Engineer: The target is a DUF1653 domain-containing protein from a Candidatus Dojkabacteria bacterium.

Target sequence: MKKSYEELQILLTNASEQIKLGSYWTHYKNPNKKYEIKDLVIIEETEKVGIVYESEDNPGIKFLRPFEEFFEDVEFEEKIIKRFRPLS

Starting binder: GVRVEAEISVMGYPVRIEVLREAPGGAIEVIVTFRGVELRERRFPFDVAREMAEKVEDPELRLELYLSLREELRKLWSEAMELGVKEALEAAQ

The two are predicted to dock like this:
């Protein structure tokens, strides 16, 4: 079942309240590197929100991760920790 | 507002989870209640599963609680997002 344009826009607006474009985050594997949130998009296949981010050290390369996956924990070195931590 | 909730059982202990948003465009809050302890998370709702589990000393219960909460939160979050869309569409009429 396909969502209307209006429904998709509502999903993007709701997501924008949880994560702000231009904010900086660190990834658990490389906490000294900063990633900037560049966009919120709709992942066409699932019709769910995706977060687009870019490494400060490697401009021009953008990554996409589903919204829920971005915020969910990961297992790292036998601990459950955040995948991404905000810098502010 | 949107309010989605569930009660699940983890190794025989009841656990209650709520996902809520009082108004469109407002913050989403997740509330988990387990054995008399209540945790509320607004800025990082997905942190609640780990935060509640970390209060449990028994390693087996801690792991089962974490995994069960994480799975149920995914379901409730998806439901809350869908209900939020319906609420916003109806408010526009």
């Amino acid at each position: 079942m396909k969502k209307s344009y209006e429904e998709l826009q509502i999903l993007l607006t709701n997501a924008s309240e949880q994560i702000k474009l231009g904010s900086y985050w660190t990834h658990y594997k490389n906490p000294n590197k900063k990633y900037e949130i560049k966009d919120l998009v709709i992942i066409e296949e699932t019709e769910k929100v995706g977060i687009v981010y870019e490494s400060e050290d490697n401009p021009g390369i953008k990554f996409l991760r589903p919204f829920e996956e971005f915020f969910e924990d990961v297992e790292f070195e036998e601990k459950i920790i955040k995948r991404f931590r905000p810098l502010s | 507002g949107v309010r989605v909730e569930a009660e699940i059982s983890v190794m025989g202990y009841p656990v209650r989870i709520e996902v809520l948003r009082e108004a469109p465009g407002g913050a989403i809050e997740v509330i988990v209640t387990f054995r008399g302890v209540e945790l509320r998370e607004r800025r990082f709702p997905f942190d609640v599963a780990r935060e509640m589990a970390e209060k449990v000393e028994d390693p087996e219960l801690r792991l089962e609680l974490y995994l069960s909460l994480r799975e149920e939160l995914r379901k409730l979050w998806s439901e809350a997002m869908e209900l939020g869309v319906k609420e916003a569409l109806e408010a526009a009429q």

Analyst: Every structure and binding outcome here is computed, not measured.

Engineer: The first variant changes the binder's Phe46 to Tyr and Ala92 to Val. Phe46 rests against the target's Glu68, Phe71 and Glu72, while Ala92 grazes its Glu6. What happens?

Analyst: The pair is expected to reduce affinity sharply, and no reliable binding pose emerges. The added hydroxyl or the bulkier valine may fit poorly, but their effects can't be separated.

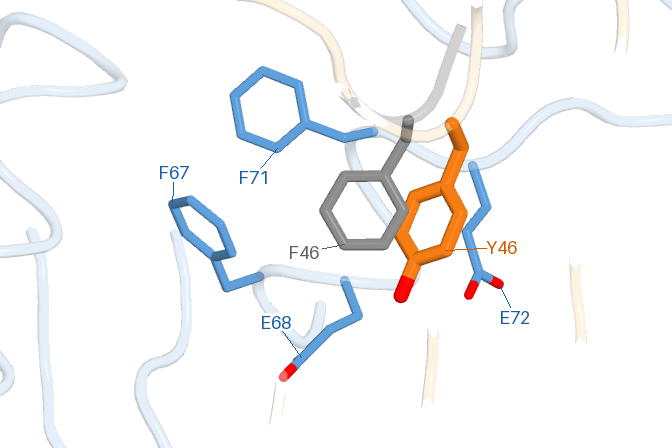
Phe46 to Tyr, overlaid on the earlier pose near target Glu68, Phe71 and Glu72, with the old side chain gray, the new one orange and target residues blue. Dashes in these pictures mark polar contacts in a single prediction; the text goes by what most predictions agree on, which may be fewer bonds.

Engineer: What about Arg43 to Tyr? This loop arginine hydrogen-bonds to the backbone of the target's Ser88.

Analyst: Predicted affinity falls steeply, and the binder's placement becomes uncertain. A rigid ring may not fit where a flexible chain does.

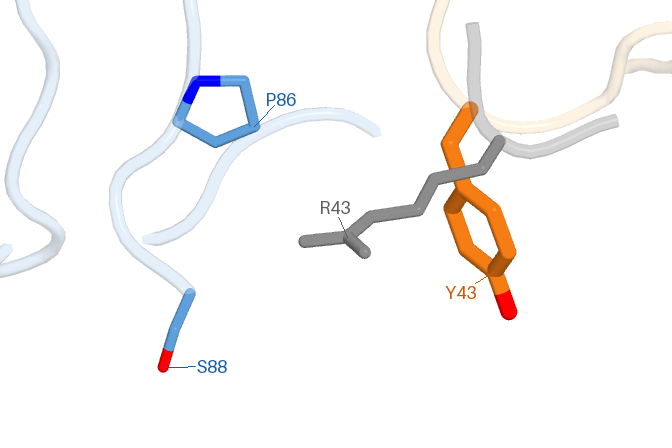
Arg43 to Tyr, near target Pro86 and Ser88.

Engineer: And Phe46 to Lys alone, in the binder's first helix, beside those two target glutamates and Phe71?

Analyst: That is expected to reduce affinity greatly, with no dependable pose. Despite the nearby acids, a positive charge apparently can't replace the ring's packing.

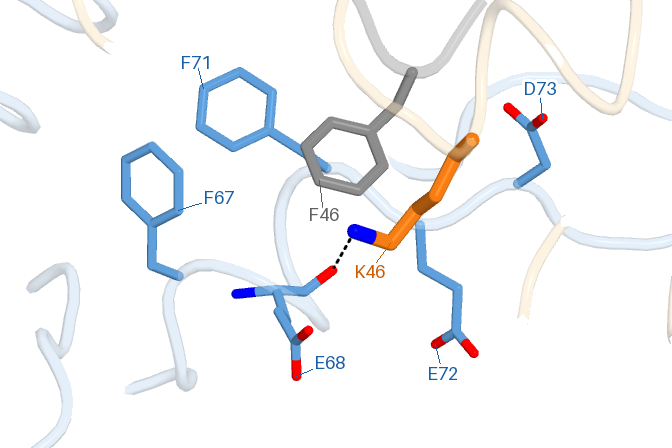
Phe46 to Lys, near target Glu68, Phe71 and Glu72.

Engineer: Next is Phe44 to Leu, in a binder loop that nestles against the target's Trp25, Phe71 and Pro86.

Analyst: A large loss of affinity is expected, and the model finds no convincing complex. Leucine stays hydrophobic, but probably lacks the broad, flat face that suits these rings.

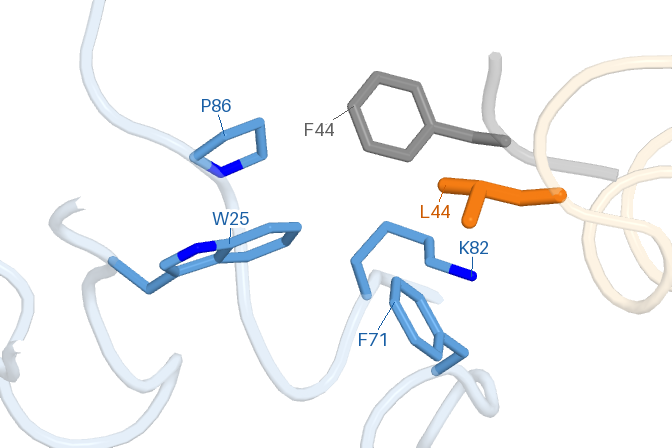
Phe44 to Leu, near target Trp25, Phe71 and Pro86.

Engineer: How about Gly25 to Ser with Glu82 to His? The loop glycine skims the target's Asn14 and Glu17, and the glutamate forms a salt bridge with its Lys3.

Analyst: Together they are expected to reduce affinity severely, leaving the pose unresolved. Losing either glycine's flexibility or the charge pair could be responsible.

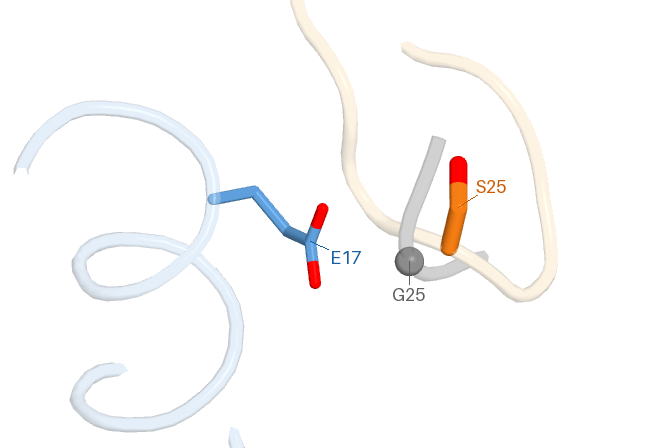
Gly25 to Ser, near target Glu17.

Engineer: Take Ala27 to Lys with Val85 to Ile. The loop alanine brushes the target's Gln18. Val85, in the binder's second helix, contacts the target's Glu7, Ile10 and Leu11.

Analyst: This variant is expected to enhance affinity and becomes the best design so far, so both mutations carry forward. Ile85 keeps those contacts and adds the target's Lys3, while Lys27 lightly touches its Glu17 and Gln18. Fuller packing or a positive charge near Glu17 could help, though neither is isolated.

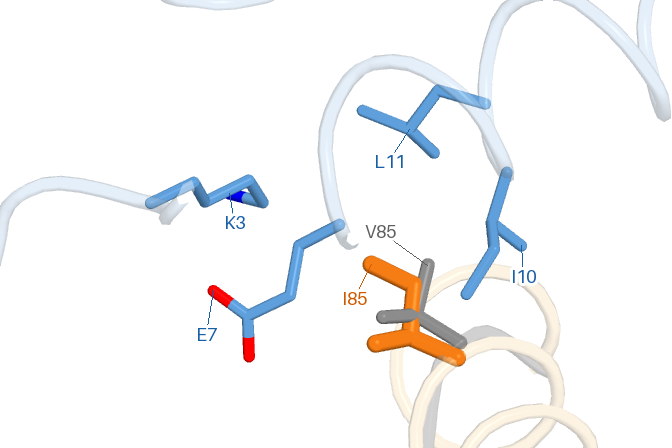
Val85 to Ile, near target Lys3, Glu7, Ile10 and Leu11.

Engineer: On that design, what does Arg43 to Thr do to the residue that bonds with the target's Ser88?

Analyst: Expected affinity is about unchanged, and the mutation isn't kept. Thr43 makes no lasting target contact, while the binder's Arg70 gains a salt bridge with the target's Glu72. The Ser88 bond looks dispensable, or is compensated.

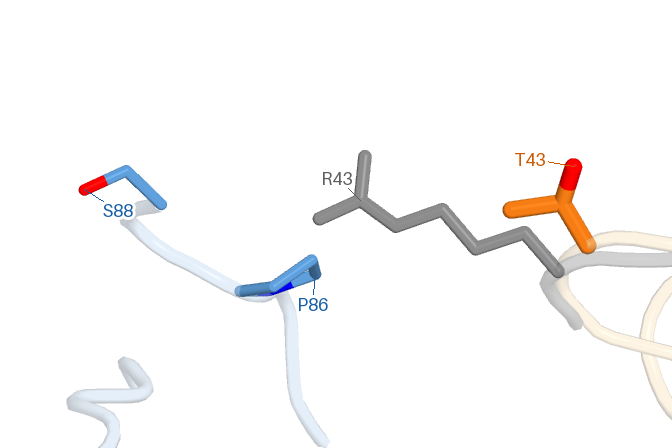
Arg43 to Thr, near target Pro86 and Ser88.

Engineer: And Arg43 to Trp, at that same Ser88 contact?

Analyst: Predicted affinity plunges, with no trustworthy pose. Since threonine is tolerated and tyrosine isn't, aromatic bulk is a likelier problem than the missing bond.

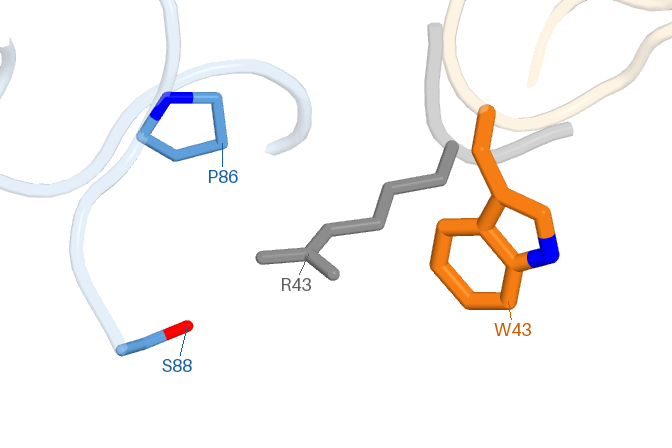
Arg43 to Trp, near target Pro86 and Ser88.

Engineer: Now Arg21 to Glu with Ala88 to Lys. Arg21, on the binder's second strand, hydrogen-bonds to the target's Asn14, and Ala88 sits against its Ile10.

Analyst: The combination is expected to reduce affinity heavily. Both contacts survive, and binder Tyr66 and Met81 gain packing on target Asp73 and Asn14, respectively. However, binder Phe46 loses target Glu68 and Glu72, and binder Trp77 loses target Phe67. The binder may shift, through either mutation.

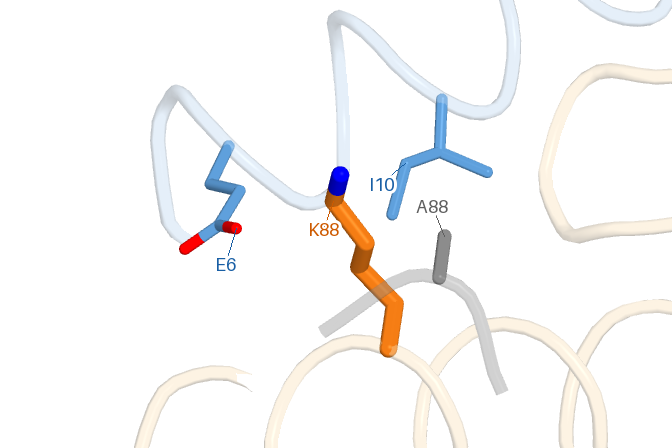
Ala88 to Lys, near target Glu6 and Ile10.

Engineer: What if that partner of the target's Asn14 changes alone, Arg21 to Gln?

Analyst: That is expected to reduce affinity. Gln21 hardly reaches Asn14, which instead meets the binder's Met81 and the backbone of Gly25 and Gly26. The same Phe46 and Trp77 contacts disappear, suggesting that arginine helps keep the binder seated.

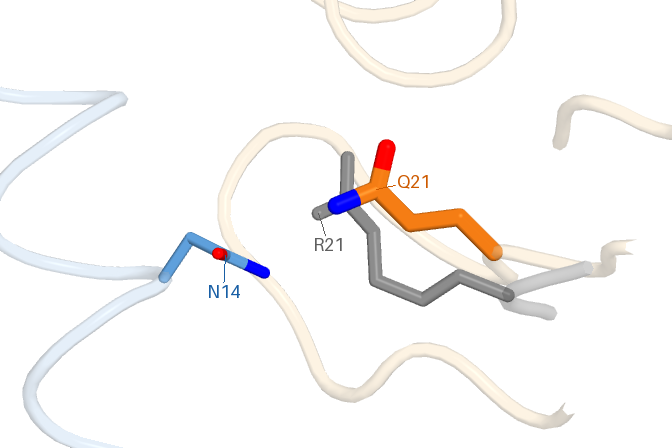
Arg21 to Gln, near target Asn14.

Engineer: Consider Arg42 to Met with Ile85 to Phe. The loop arginine only glances off the target's Gln18, while Ile85 lies against its Lys3, Glu7, Ile10 and Leu11.

Analyst: Much lower affinity is expected, and no clear pose forms. Phenylalanine may overfill the site, though losing the arginine could also matter.

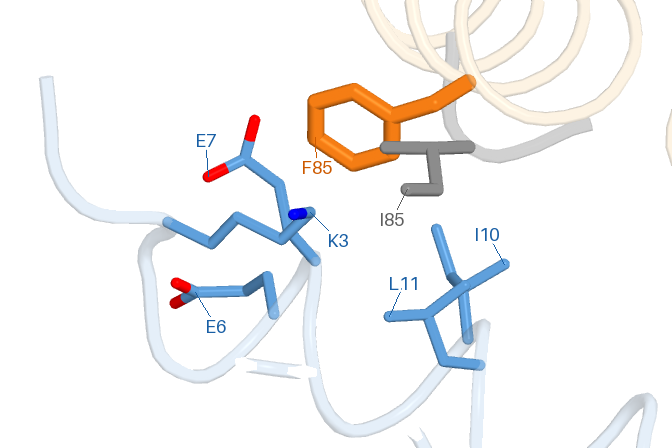
Ile85 to Phe, near target Glu7, Ile10 and Leu11.

Engineer: How does Arg21 to Tyr fare at the hydrogen bond to the target's Asn14?

Analyst: It too is expected to reduce affinity. Tyr21 both bonds to and presses on Asn14, but binder Phe46 and Arg74 lose target Glu72, and binder Trp77 loses target Phe67. As with glutamate, keeping the local bond seems insufficient to preserve the wider fit.

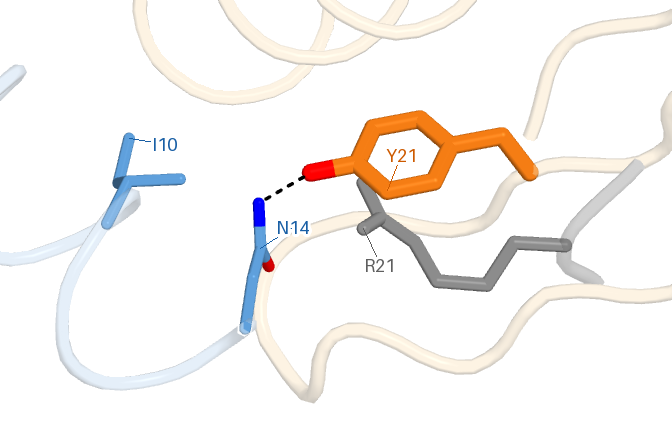
Arg21 to Tyr, near target Ile10 and Asn14.

Engineer: What of Phe46 to Val with Ala92 to His? Phe46 covers the target's Glu68, Phe71 and Glu72, and Ala92 just reaches its Glu6.

Analyst: Expected affinity drops drastically, without a credible pose. Histidine's share is unknown, but the result fits the other Phe46 variants in suggesting a need for phenylalanine itself.

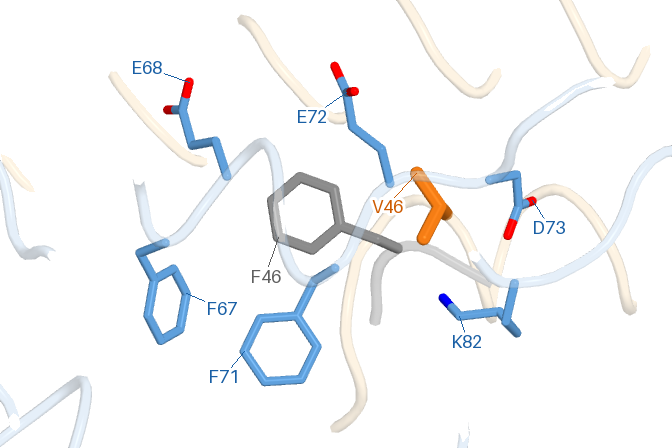
Phe46 to Val, near target Glu68, Phe71 and Glu72.

Engineer: Then Arg43 to Gln with Leu89 to Phe? Arg43 bonds to the target's Ser88, and Leu89, in the second helix, contacts its Glu6, Glu7 and Ile10.

Analyst: These are expected to reduce affinity. Gln43 has no stable partner, and Phe89 keeps leucine's neighbors. Threonine loses the same bond harmlessly, so the contacts don't explain this decline.

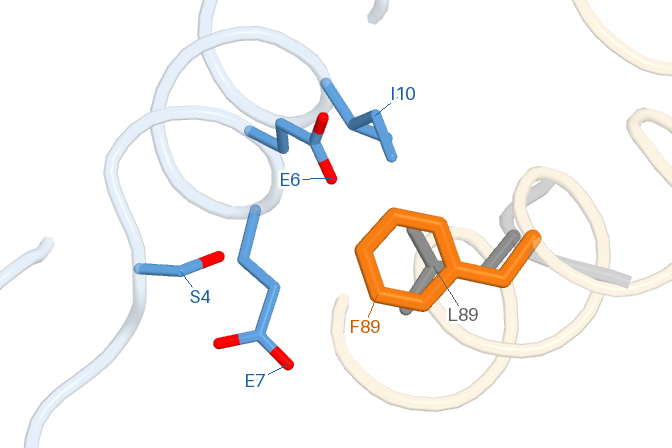
Leu89 to Phe, near target Glu6, Glu7 and Ile10.

Engineer: What about Asp47 to Glu? This first-helix aspartate packs and forms a salt bridge with the target's Lys82, close to the like-charged target Asp73.

Analyst: It is expected to reduce affinity substantially, and the pose is left in doubt. The charge is unchanged, so the extra methylene may misplace it between attractive and repulsive neighbors.

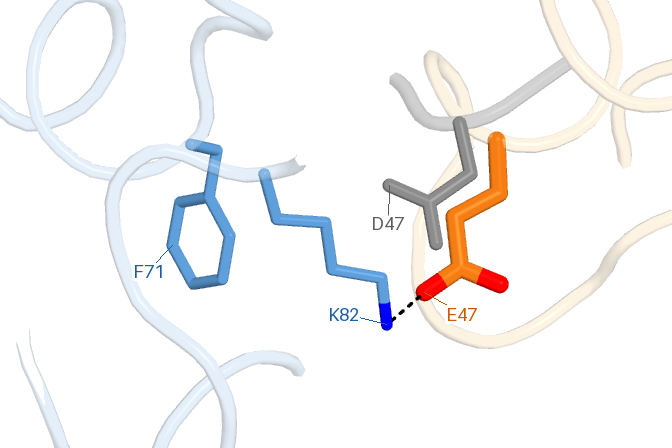
Asp47 to Glu, near target Phe71 and Lys82.

Engineer: And Tyr66 to Phe, where the second helix leans on the target's Ile80?

Analyst: This mutation is expected to enhance affinity and joins the best design so far. Phe66 contacts target Asp73, Val74 and Ile80. Binder Leu63 reaches target Glu75, and binder Arg70 packs against target Glu72 and hydrogen-bonds to Asp73's backbone. Arg43's bond and Asp47's packing are lost, though the Lys82 salt bridge remains. Removing the hydroxyl probably lets the helix settle closer to this target strand.

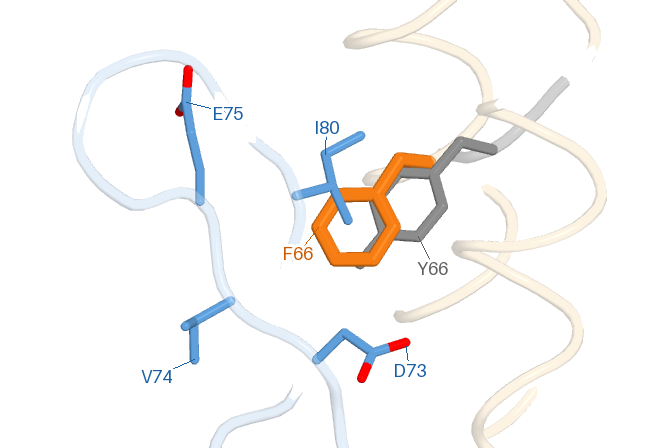
Tyr66 to Phe, near target Asp73, Val74 and Ile80.

Engineer: What does Glu54 to Tyr do? This first-helix glutamate makes only slight contact with the target's Ile80.

Analyst: It is expected to enhance affinity and is kept. Tyr54 lies against Ile80 and hydrogen-bonds to its backbone. Tyrosine likely suits this strand by offering a ring to the nonpolar side chain and a hydroxyl to the backbone.

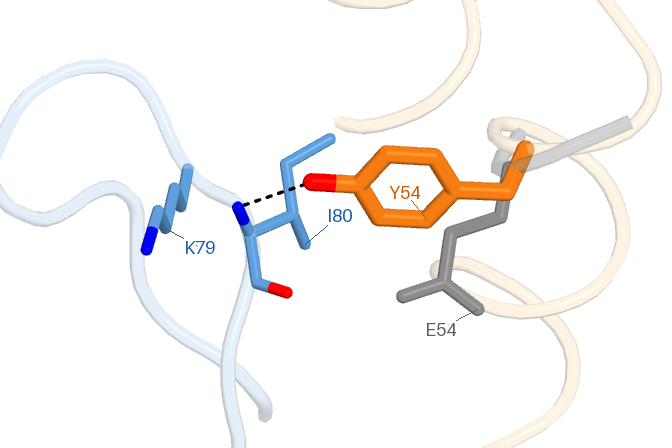
Glu54 to Tyr, near target Lys79 and Ile80.

Engineer: Which design is best overall?

Analyst: The one combining Ala27 to Lys, Val85 to Ile, Tyr66 to Phe and Glu54 to Tyr. Its interface is modelled confidently, and its expected affinity is far above the starting binder's.

Final binder: GVRVEAEISVMGYPVRIEVLREAPGGKIEVIVTFRGVELRERRFPFDVAREMAYKVEDPELRLELFLSLREELRKLWSEAMELGIKEALEAAQ

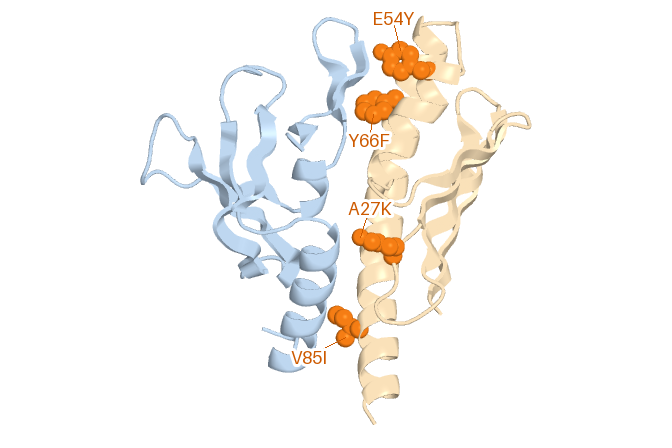
The final complex, with the target pale blue, the binder pale orange and the side chains changed from the start as orange spheres.

Engineer: So what does this target want from a binder?

Analyst: The predictions favor phenylalanines at binder positions 44 and 46 around the target's Phe71, and Phe66 and Tyr54 against its Ile80. Along the target's first helix, they favor moderate aliphatic side chains, Ile85 and Leu89, although changes there come only in pairs. The preferred polar partners are Arg21 for the target's Asn14 and the short Asp47 for its Lys82. Binder Arg50, Arg74 and Trp77 also hold target Asp73, Glu72 and Phe67, respectively, but no variant probes them.

The predictions argue against replacing Phe44, Phe46 or Arg21, lengthening Asp47, or putting large aromatics at binder position 43. Even conservative swaps need care, because size and shape appear to matter here as much as chemical class.